Nanobody mutations at the helical site of the YdaS antitoxin

An aspartate a few residues from the N-terminus of YdaS sits at the head of a helix, next to a stretch of alanine and leucine with lysines along its edges. YdaS is the antitoxin of the YdaST toxin-antitoxin system of Enterobacteriaceae, and this surface was the target of a designed nanobody (VHH). All structures and binding outcomes described here came from prediction, and none was measured.

Target sequence: MTLEDDKKAALKLAGHALYGERWQTELGRELGLSDGRRIRQWLSGDRNIPEGVMKDISRLLAEKKLEIERVIAGFPQIPD

Starting nanobody: QVQLVESGGGLVQAGGSLRLSCAASGSISSINVMGWYRQAPGKQRELVATILRSGDPVYADSVKGRFTISRDNAKNTVYLQMNSLKPEDTAVYYCRHITLEDYRLRFYWGQGTQVTVSS

In silico complex, binder last:
């Protein structure tokens, strides 16, 4: 069983990396949540983070990587 | 790969202070969380504190007001200042490092350092 505190830390780290300061709202929307309340419950420990959510975050990170790679591949050279 | 080395543990009288350090080396991502867990004899390993690269520390209720987590990003080192120590704080303290490497989450433990608080 993954330590629940590791999940909370990973959730914050991944959320910030994906969405920046408003990551709770943006991740909530991506996960199909109506607002940020469930994410706050996960962070406070009022509810355990489902393993399915951790898998979704891994998928979102992988998708973000591909998106960034496509941007890098098309990025113009900046003349002096 | 990241290697974690803890230091600063030892024996101290109740009411005393210790400062733990954990230096991270290797291929260290700038996107990381550093922290401390502890495990007392016969108990489960429990969170003590975590801190993001930008700050924003989180503490277990049992240590709030007594322990302070901090980090030196240039040295990739996390610290735990432990004040007003109690016998209940006696445990092996483990450095914990969670990184985002190539968009994958990676998890690392240190070897642990013993803290013993005598009454």
């Amino acid at each position: 069983m993954t330590l629940e505190d590791d999940k909370k830390a990973a959730l914050k780290l991944a959320g910030h990396a994906l969405y920046g300061e408003r990551w709770q709202t943006e991740l909530g929307r991506e996960l199909g949540l109506s607002d940020g309340r469930r994410i706050r419950q996960w962070l406070s420990g009022d509810r355990n983070i489902p393993e399915g959510v951790m898998k979704d975050i891994s998928r979102l990170l992988a998708e973000k990587k591909l998106e960034i790679e496509r941007v890098i591949a098309g990025f113009p050279q900046i003349p002096d | 790969q990241v290697q974690l080395v803890e230091s600063g543990g030892g024996l101290v009288q109740a009411g005393g202070s210790l400062r733990l350090s954990c230096a991270a080396s290797g291929s260290i991502s700038s996107i990381n969380v550093m922290g401390w867990y502890r495990q007392a004899p016969g108990k489960q390993r429990e969170l003590v504190a975590t801190i993001l690269r930008s700050g924003d520390p989180v503490y277990a209720d049992s240590v709030k007001g007594r322990f302070t987590i901090s980090r030196d990003n240039a040295k990739n080192t996390v610290y735990l200042q432990m004040n007003s120590l109690k016998p209940e704080d006696t445990a092996v303290y483990y450095c914990r490092h969670i990184t985002l490497e190539d968009y994958r989450l990676r998890f690392y433990w240190g070897q642990g350092t013993q803290v013993t608080v005598s009454s």

Residues are numbered sequentially along each chain, without an antibody numbering scheme. In the starting model that aspartate, target Asp6, formed a salt bridge with nanobody Arg96 and hydrogen bonds with framework Tyr37. CDR1 lay against target Leu13, CDR2 reached target Lys12, and CDR3 extended from target Ala10 to a second helix bearing Leu61, Lys64 and Lys65. Each mutant was made from the best design so far, called the parent, and compared with it. Mutated positions always belong to the nanobody.

Asp56Asn, in CDR2, made the nanobody far less likely to bind, by the model. Asp56 had formed a salt bridge with target Lys12, and the mutant could not be placed reliably on the target. Asparagine keeps the shape of aspartate but drops its charge, which suggests that the starting design relied on an acid here. The starting design remained the parent.

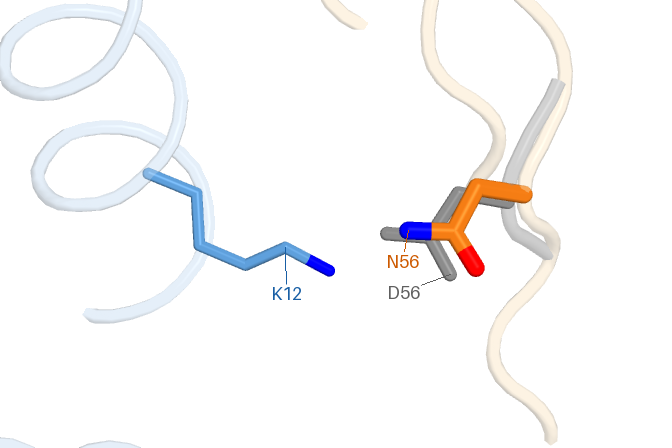
Asp56Asn near target Lys12, with the mutant laid onto the parent's pose; in the close-ups the old side chain is gray, the new one orange and target residues blue. In every panel, a dashed line is a polar contact in that particular model; the text counts only contacts that most of the models share.

With Val58Asp in CDR2 and Tyr103Phe in CDR3, computed binding went up. Val58 had only grazed target Lys12, whereas Asp58 took over the salt bridge to it from Asp56. Phe103 kept the tyrosine's contacts with target Leu61, Lys64 and Lys65 and added Ile68, as might suit a ring with no polar hydroxyl. Either mutation could have supplied the gain, and both were carried into the new parent.

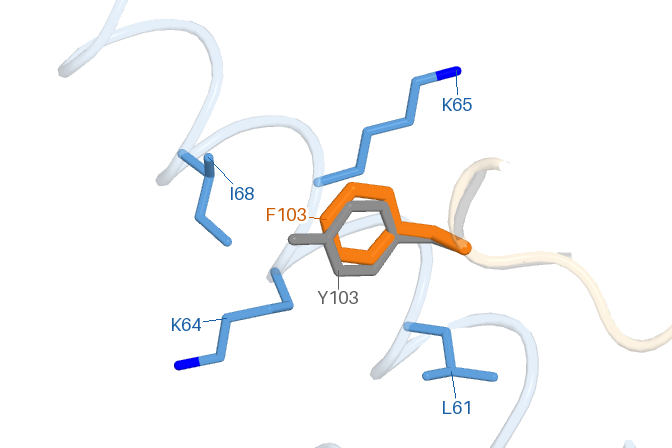
Tyr103Phe with target Leu61, Lys64, Lys65 and Ile68.

Ile31Leu, in CDR1, was favored by the calculation and was also kept. The leucine made less contact with target Leu13 than the isoleucine had, but in CDR3 Ile98 now met target Ala10 and Leu100 met Leu13. The benefit may have been indirect, with the differently branched side chain letting CDR3 settle against the helix.

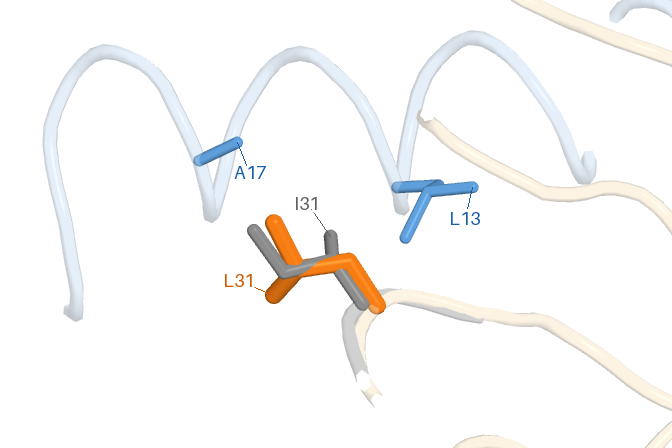
Ile31Leu with target Leu13 and Ala17.

Asp56Glu left computed binding about where it was, and the parent stayed. Neither the aspartate nor the longer glutamate held a steady contact with the target. With Asp58 now supplying a salt bridge, the reach of the acid at position 56 seemed to matter little.

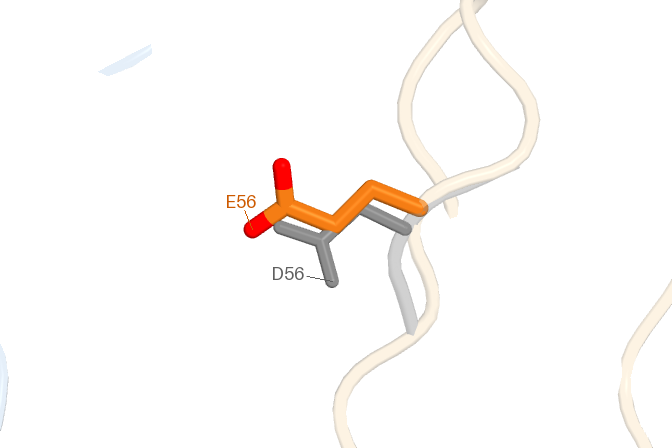
Asp56Glu, with no target residue close enough to be drawn.

The mutant carrying Val33Ile in CDR1 and Phe103Asp was expected to be a much weaker binder and was dropped. The model found no dependable arrangement for the complex. In the parent, Val33 lay against target Leu13, and Phe103 against Lys64, Lys65 and Ile68. An acid might seem a match for those lysines, but their long hydrocarbon stems also offer a nonpolar surface, which aspartate covers poorly. The bulkier Ile33 may have contributed too.

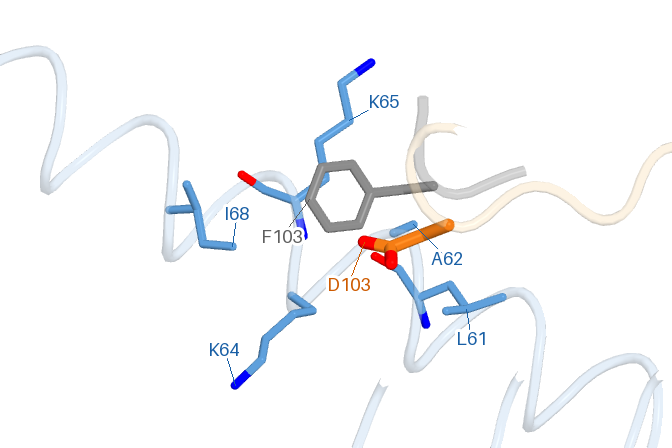
Phe103Asp laid onto the parent's pose, with target Leu61, Ala62, Lys64, Lys65 and Ile68.

Pairing Val33Ile with Phe103Leu also sent computed binding sharply down, leaving the parent in place. Ile33 kept target Leu13 and added Ala9. Leu103 still lay along the target's Lys64 and Lys65 but fell short of Ile68, and nanobody Ile98 came off target Ala10. A smaller hydrophobic group may have been unable to replace the ring, although Val33Ile was again a possible cause.

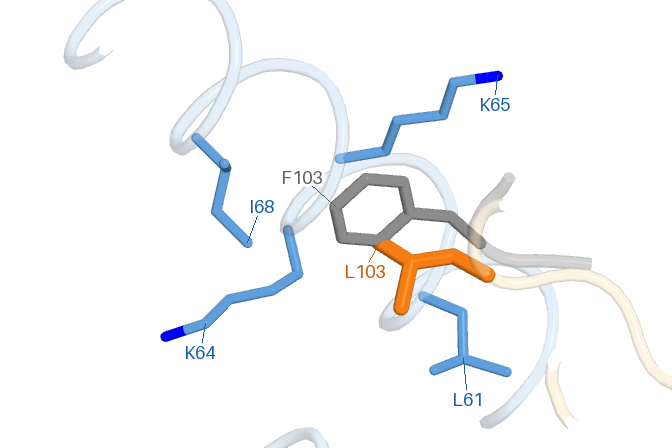
Phe103Leu with target Leu61, Lys64, Lys65 and Ile68.

Leu105Phe, in CDR3, was disfavored by the calculation and was not adopted. The leucine had touched only target Ala10, and the ring reached Leu13 and Leu61 as well. Elsewhere, however, nanobody Tyr37 lost its hydrogen bond to the side chain of target Asp6, and Ile98 left Ala10. In this parent the larger residue apparently gained its contacts by disturbing others.

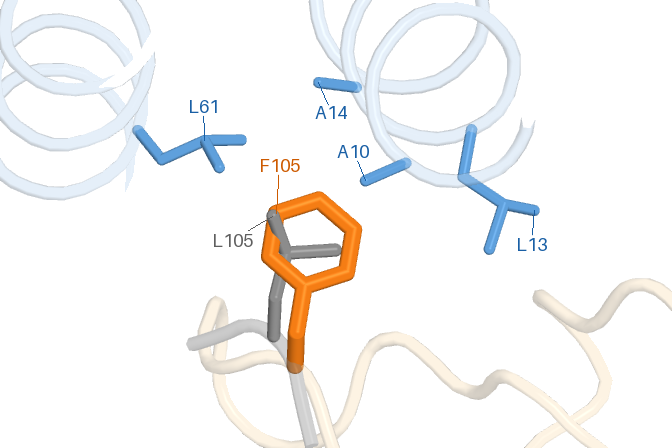
Leu105Phe with target Ala10, Leu13, Ala14 and Leu61.

Ile98Val, in CDR3, gave a design far less likely to bind, by the model, so Ile98 was retained. The isoleucine had rested on target Asp6 and Ala10, and with valine the binding mode became uncertain. The two differ by a single methyl group, which points to a close fit against the helix or a role in shaping the loop.

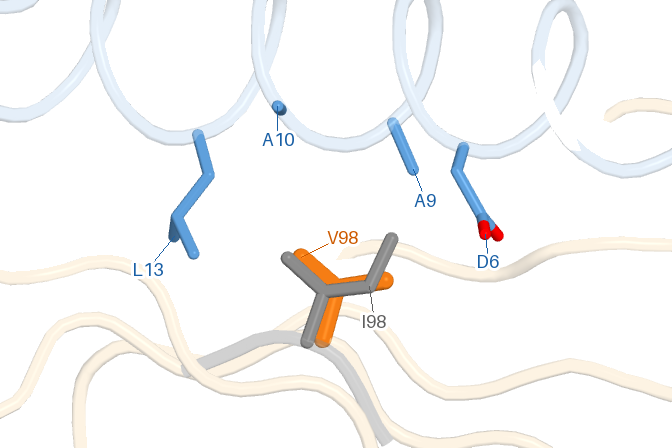
Ile98Val with target Asp6, Ala9, Ala10 and Leu13.

Ile98Trp together with Phe103Val was strongly disfavored by the calculation and was discarded. No well-defined complex emerged. Tryptophan may have been too large for the space beside target Asp6 and Ala10, and valine too short to span target Lys64, Lys65 and Ile68. Their separate effects could not be told apart.

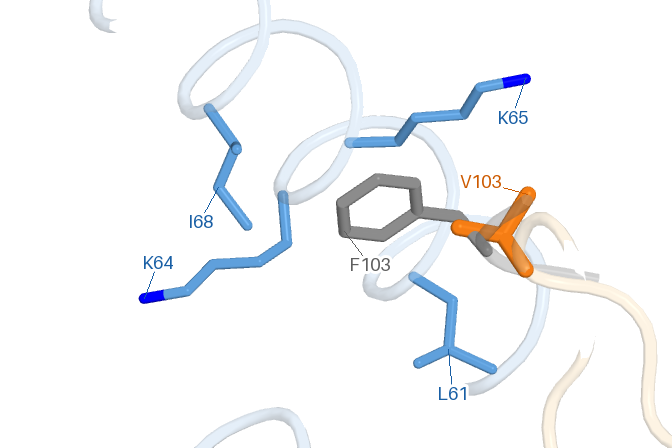
Phe103Val with target Leu61, Lys64, Lys65 and Ile68.

For Thr99Arg, in CDR3, computed binding went down, and the parent was unchanged. Threonine and arginine alike only brushed target Leu13, while the neighboring Ile98 gained a contact with target Ala9. These contacts did not explain the decline.

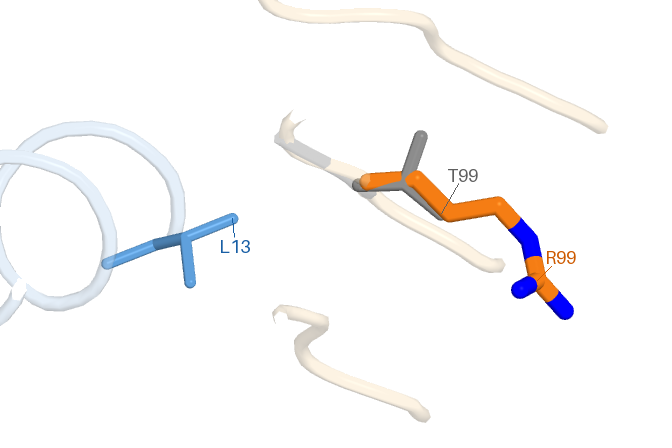
Thr99Arg with target Leu13.

Leu100Ile combined with Leu105Phe was expected to be a stronger binder and became the parent. Ile100 kept the leucine's contacts with target Leu13 and Leu61 and added Ala14. Phe105 extended from target Ala10 to Ala14, Ile57 and Leu61, bridging the two helices. Nanobody Leu31 also reached target Ala17, Phe107 met Thr2, and Arg96 gained a hydrogen bond to the backbone of Met1, though Ile98 left Ala10.

Leu105Phe alone had lowered computed binding in the same parent, so its effect evidently depended on position 100. Isoleucine branches closer to the backbone than leucine and may have left the ring room to lie between the helices. Leu100Ile was never tried alone, so its own share was unknown.

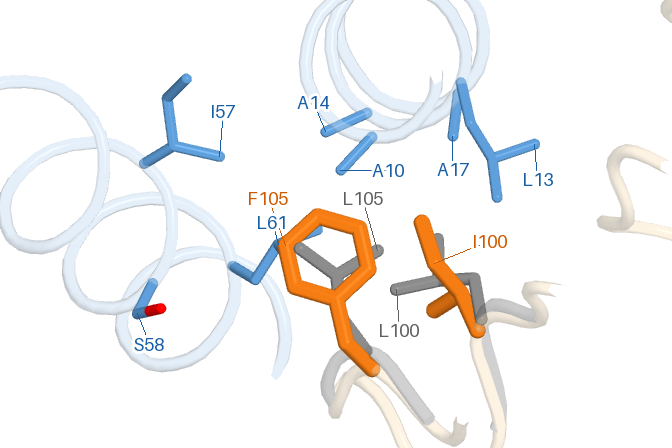
Leu105Phe and Leu100Ile with target Ala10, Leu13, Ala14, Ala17, Ile57, Ser58 and Leu61.

Leu52Gln in CDR2 with Asp102Tyr in CDR3 was about as likely to bind as the parent, by the model, and neither was kept. Gln52 lay against target Lys12 as the leucine had and added a hydrogen bond to the backbone of Ala9, which nanobody Val33 and Thr50 now also touched. Tyr102 gave up the salt bridge to target Lys65 and scarcely met it, and Arg96 lost its bond to target Met1. Gains and losses may have canceled, or these contacts may have counted for little.

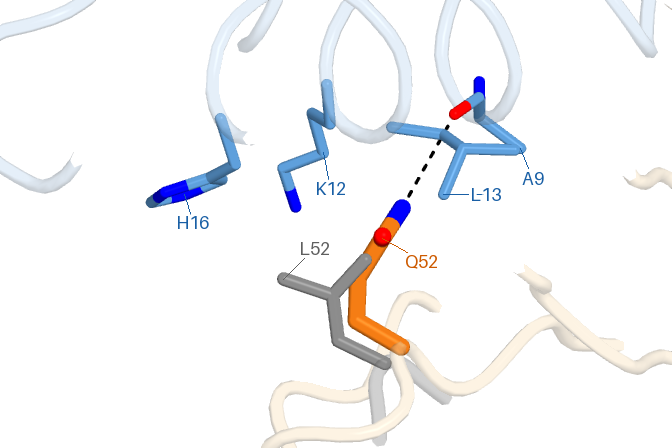
Leu52Gln with target Ala9, Lys12, Leu13 and His16.

Computed binding fell steeply with Ile98Pro and Ile100Val, and the parent stood. Ile98 had been in contact with target Asp6, and Ile100 with Leu13, Ala14 and Leu61, but the mutant's position on the target was unresolved. Proline restricts the backbone and valine shortens the side chain, so either could have spoiled the fit of CDR3.

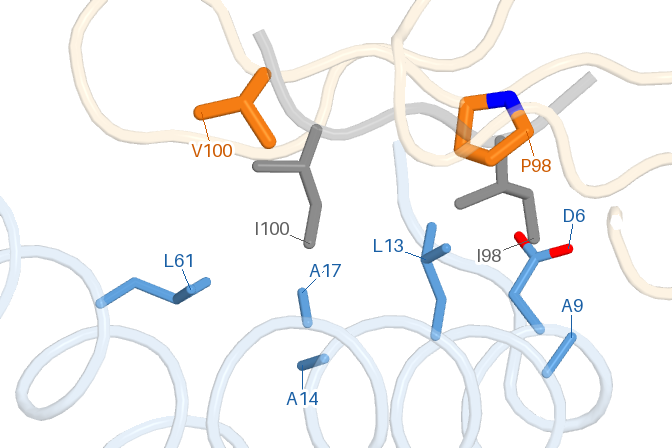
Ile100Val and Ile98Pro laid onto the parent's pose, with target Asp6, Ala9, Leu13, Ala14, Ala17 and Leu61.

Phe103Leu on its own was expected to be a much weaker binder and was not carried forward. The ring had covered target Leu61, Lys64, Lys65 and Ile68. Leucine kept Leu61 and Lys65 and touched Ala62, but lost Lys64 and Ile68. Farther away, Leu31 left target Ala17, Arg96 lost its bond to Met1, and Asp58 lost its salt bridge, which in this parent went to target Lys8. Only a contact between nanobody Leu52 and target His16 was gained elsewhere. This mutant isolated position 103 and suggested that its ring helped seat the whole nanobody.

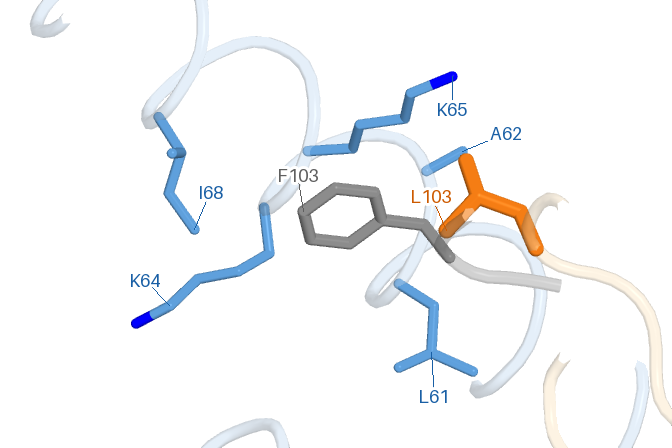
Phe103Leu with target Leu61, Ala62, Lys64, Lys65 and Ile68.

Asp58Ser with Phe105Leu was less likely to bind, by the model, and the parent was retained. Serine made no lasting contact in place of the salt bridge to target Lys8. Leu105 reached only target Ala10, giving up Ala14, Ile57 and Leu61. Nanobody Ile98 and Phe107 moved onto Ala10, while Arg96 and Phe107 lost their contacts with target Met1 and Thr2, respectively. The lost charge and the smaller hydrophobic group were both plausible causes.

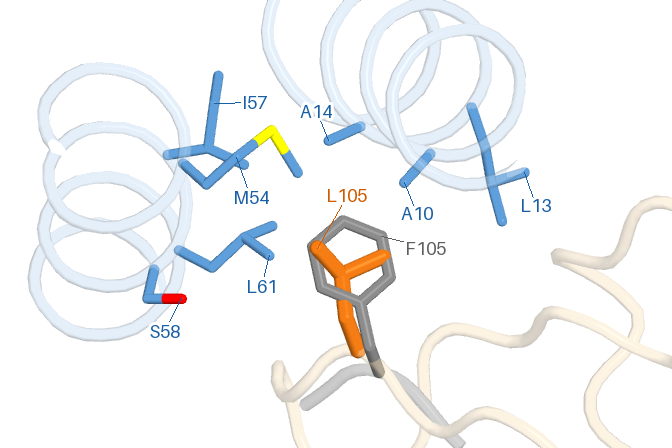
Phe105Leu with target Ala10, Leu13, Ala14, Met54, Ile57, Ser58 and Leu61.

The calculation heavily disfavored Leu31Ile with Phe103Leu, and this pair was set aside. Leu31 had touched target Ala17 and Phe103 had covered the helix from target Leu61 to Ile68, but the mutant yielded no trustworthy complex. Phe103Leu had already caused a large predicted loss by itself, so little could be inferred about position 31.

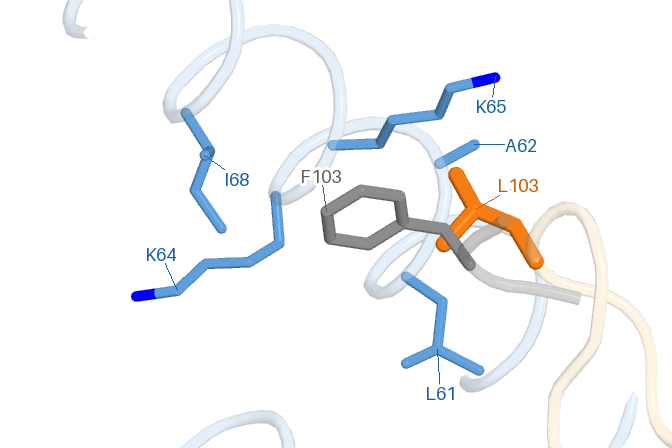
Phe103Leu, from the mutant also carrying Leu31Ile, with target Leu61, Ala62, Lys64, Lys65 and Ile68.

Arg96Tyr, at the base of CDR3, brought computed binding far down, and the arginine stayed. It had formed a salt bridge with target Asp6 and a hydrogen bond to the backbone of Met1, and without it the model could not settle on a binding mode. Tyrosine can donate a hydrogen bond but has no positive charge, so the pairing with Asp6 was probably an anchor.

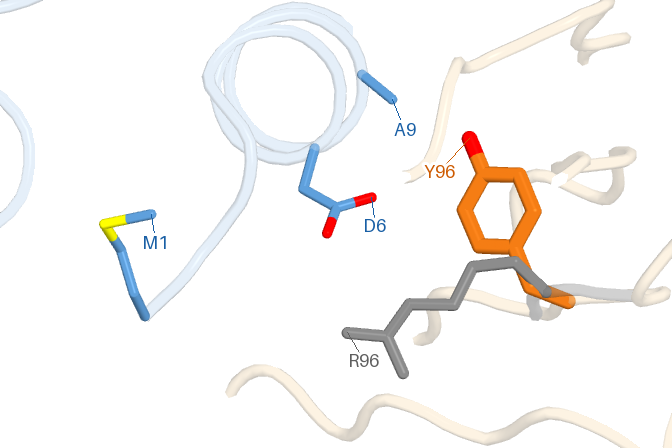
Arg96Tyr with target Met1, Asp6 and Ala9.

Asp58Asn plus Thr99Leu was much less likely to bind, by the model, and did not replace the parent. Its placement was too uncertain for contacts to be read. Asparagine removed the charge that paired with target Lys8, while Thr99 had been only at the fringe of target Leu13. The charge was an obvious suspect, but position 99 had already proved sensitive when mutated alone.

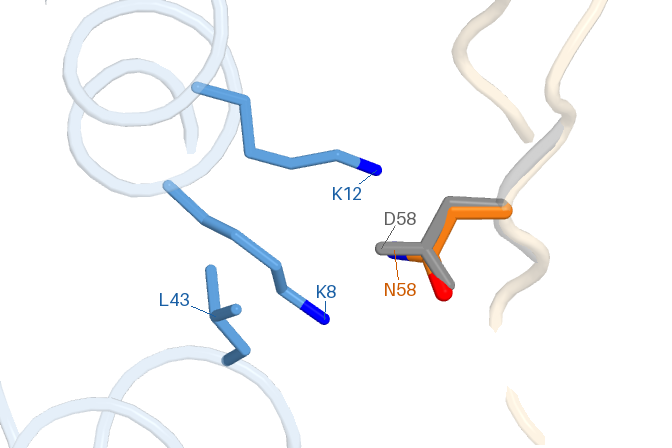
Asp58Asn laid onto the parent's pose, with target Lys8, Lys12 and Leu43.

Asp58Lys and Phe105Asp gave an expected binder far weaker than the parent, and both were rejected. There was no credible model of the complex. Lys58 put a positive charge where an acid had faced target Lys8, and Asp105 put a negative one where the ring had lain among target Ala10, Ala14, Ile57 and Leu61. Repulsion at the first position and the cost of burying a charge at the second could each account for the result.

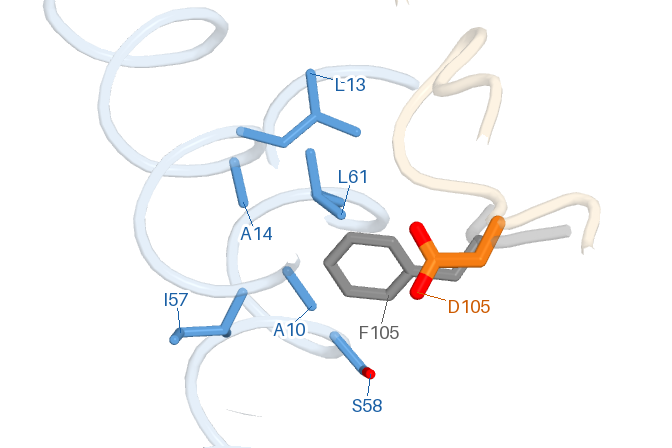
Phe105Asp laid onto the parent's pose, with target Ala10, Leu13, Ala14, Ile57, Ser58 and Leu61.

The best design overall carried Ile31Leu, Val58Asp, Leu100Ile, Tyr103Phe and Leu105Phe. It was expected to be a far stronger binder than the starting nanobody, and its interface was predicted with confidence.

Final nanobody: QVQLVESGGGLVQAGGSLRLSCAASGSISSLNVMGWYRQAPGKQRELVATILRSGDPDYADSVKGRFTISRDNAKNTVYLQMNSLKPEDTAVYYCRHITIEDFRFRFYWGQGTQVTVSS

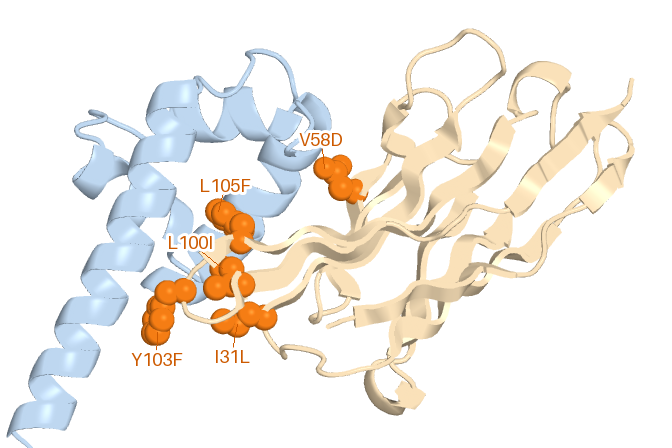
The whole final complex, with the target pale blue, the nanobody pale orange and the side chains that differ from the start as orange spheres.

Taken together, the predictions favored a hydrophobic CDR3 spread across the two YdaS helices. They preferred an aromatic ring at nanobody position 103, over target Leu61, Ile68 and the stems of Lys64 and Lys65. Phenylalanine at 105, among target Ala10, Ala14, Ile57 and Leu61, was favored only in company with isoleucine at 100. Isoleucine suited position 98, and leucine was preferred to isoleucine at 31.

Around that core, the favored designs matched the target's charges. Nanobody Arg96 and Tyr37 held target Asp6, and a CDR2 acid, at position 58 in the best design, faced target Lys8 or Lys12. Framework Tyr37, Leu47 and Trp109 covered target Leu3 and Asp5 but were never varied. Positions 52 and 102 tolerated a joint change, and 56 accepted glutamate once Asp58 was present.

The calculations argued against shrinking the ring at 103, trimming Ile98, replacing Arg96 with tyrosine, placing arginine at 99, and neutralizing whichever CDR2 acid held the salt bridge. Acids at 103 or 105 appeared only in strongly disfavored double mutants, which suggests keeping those positions nonpolar even with target lysines nearby.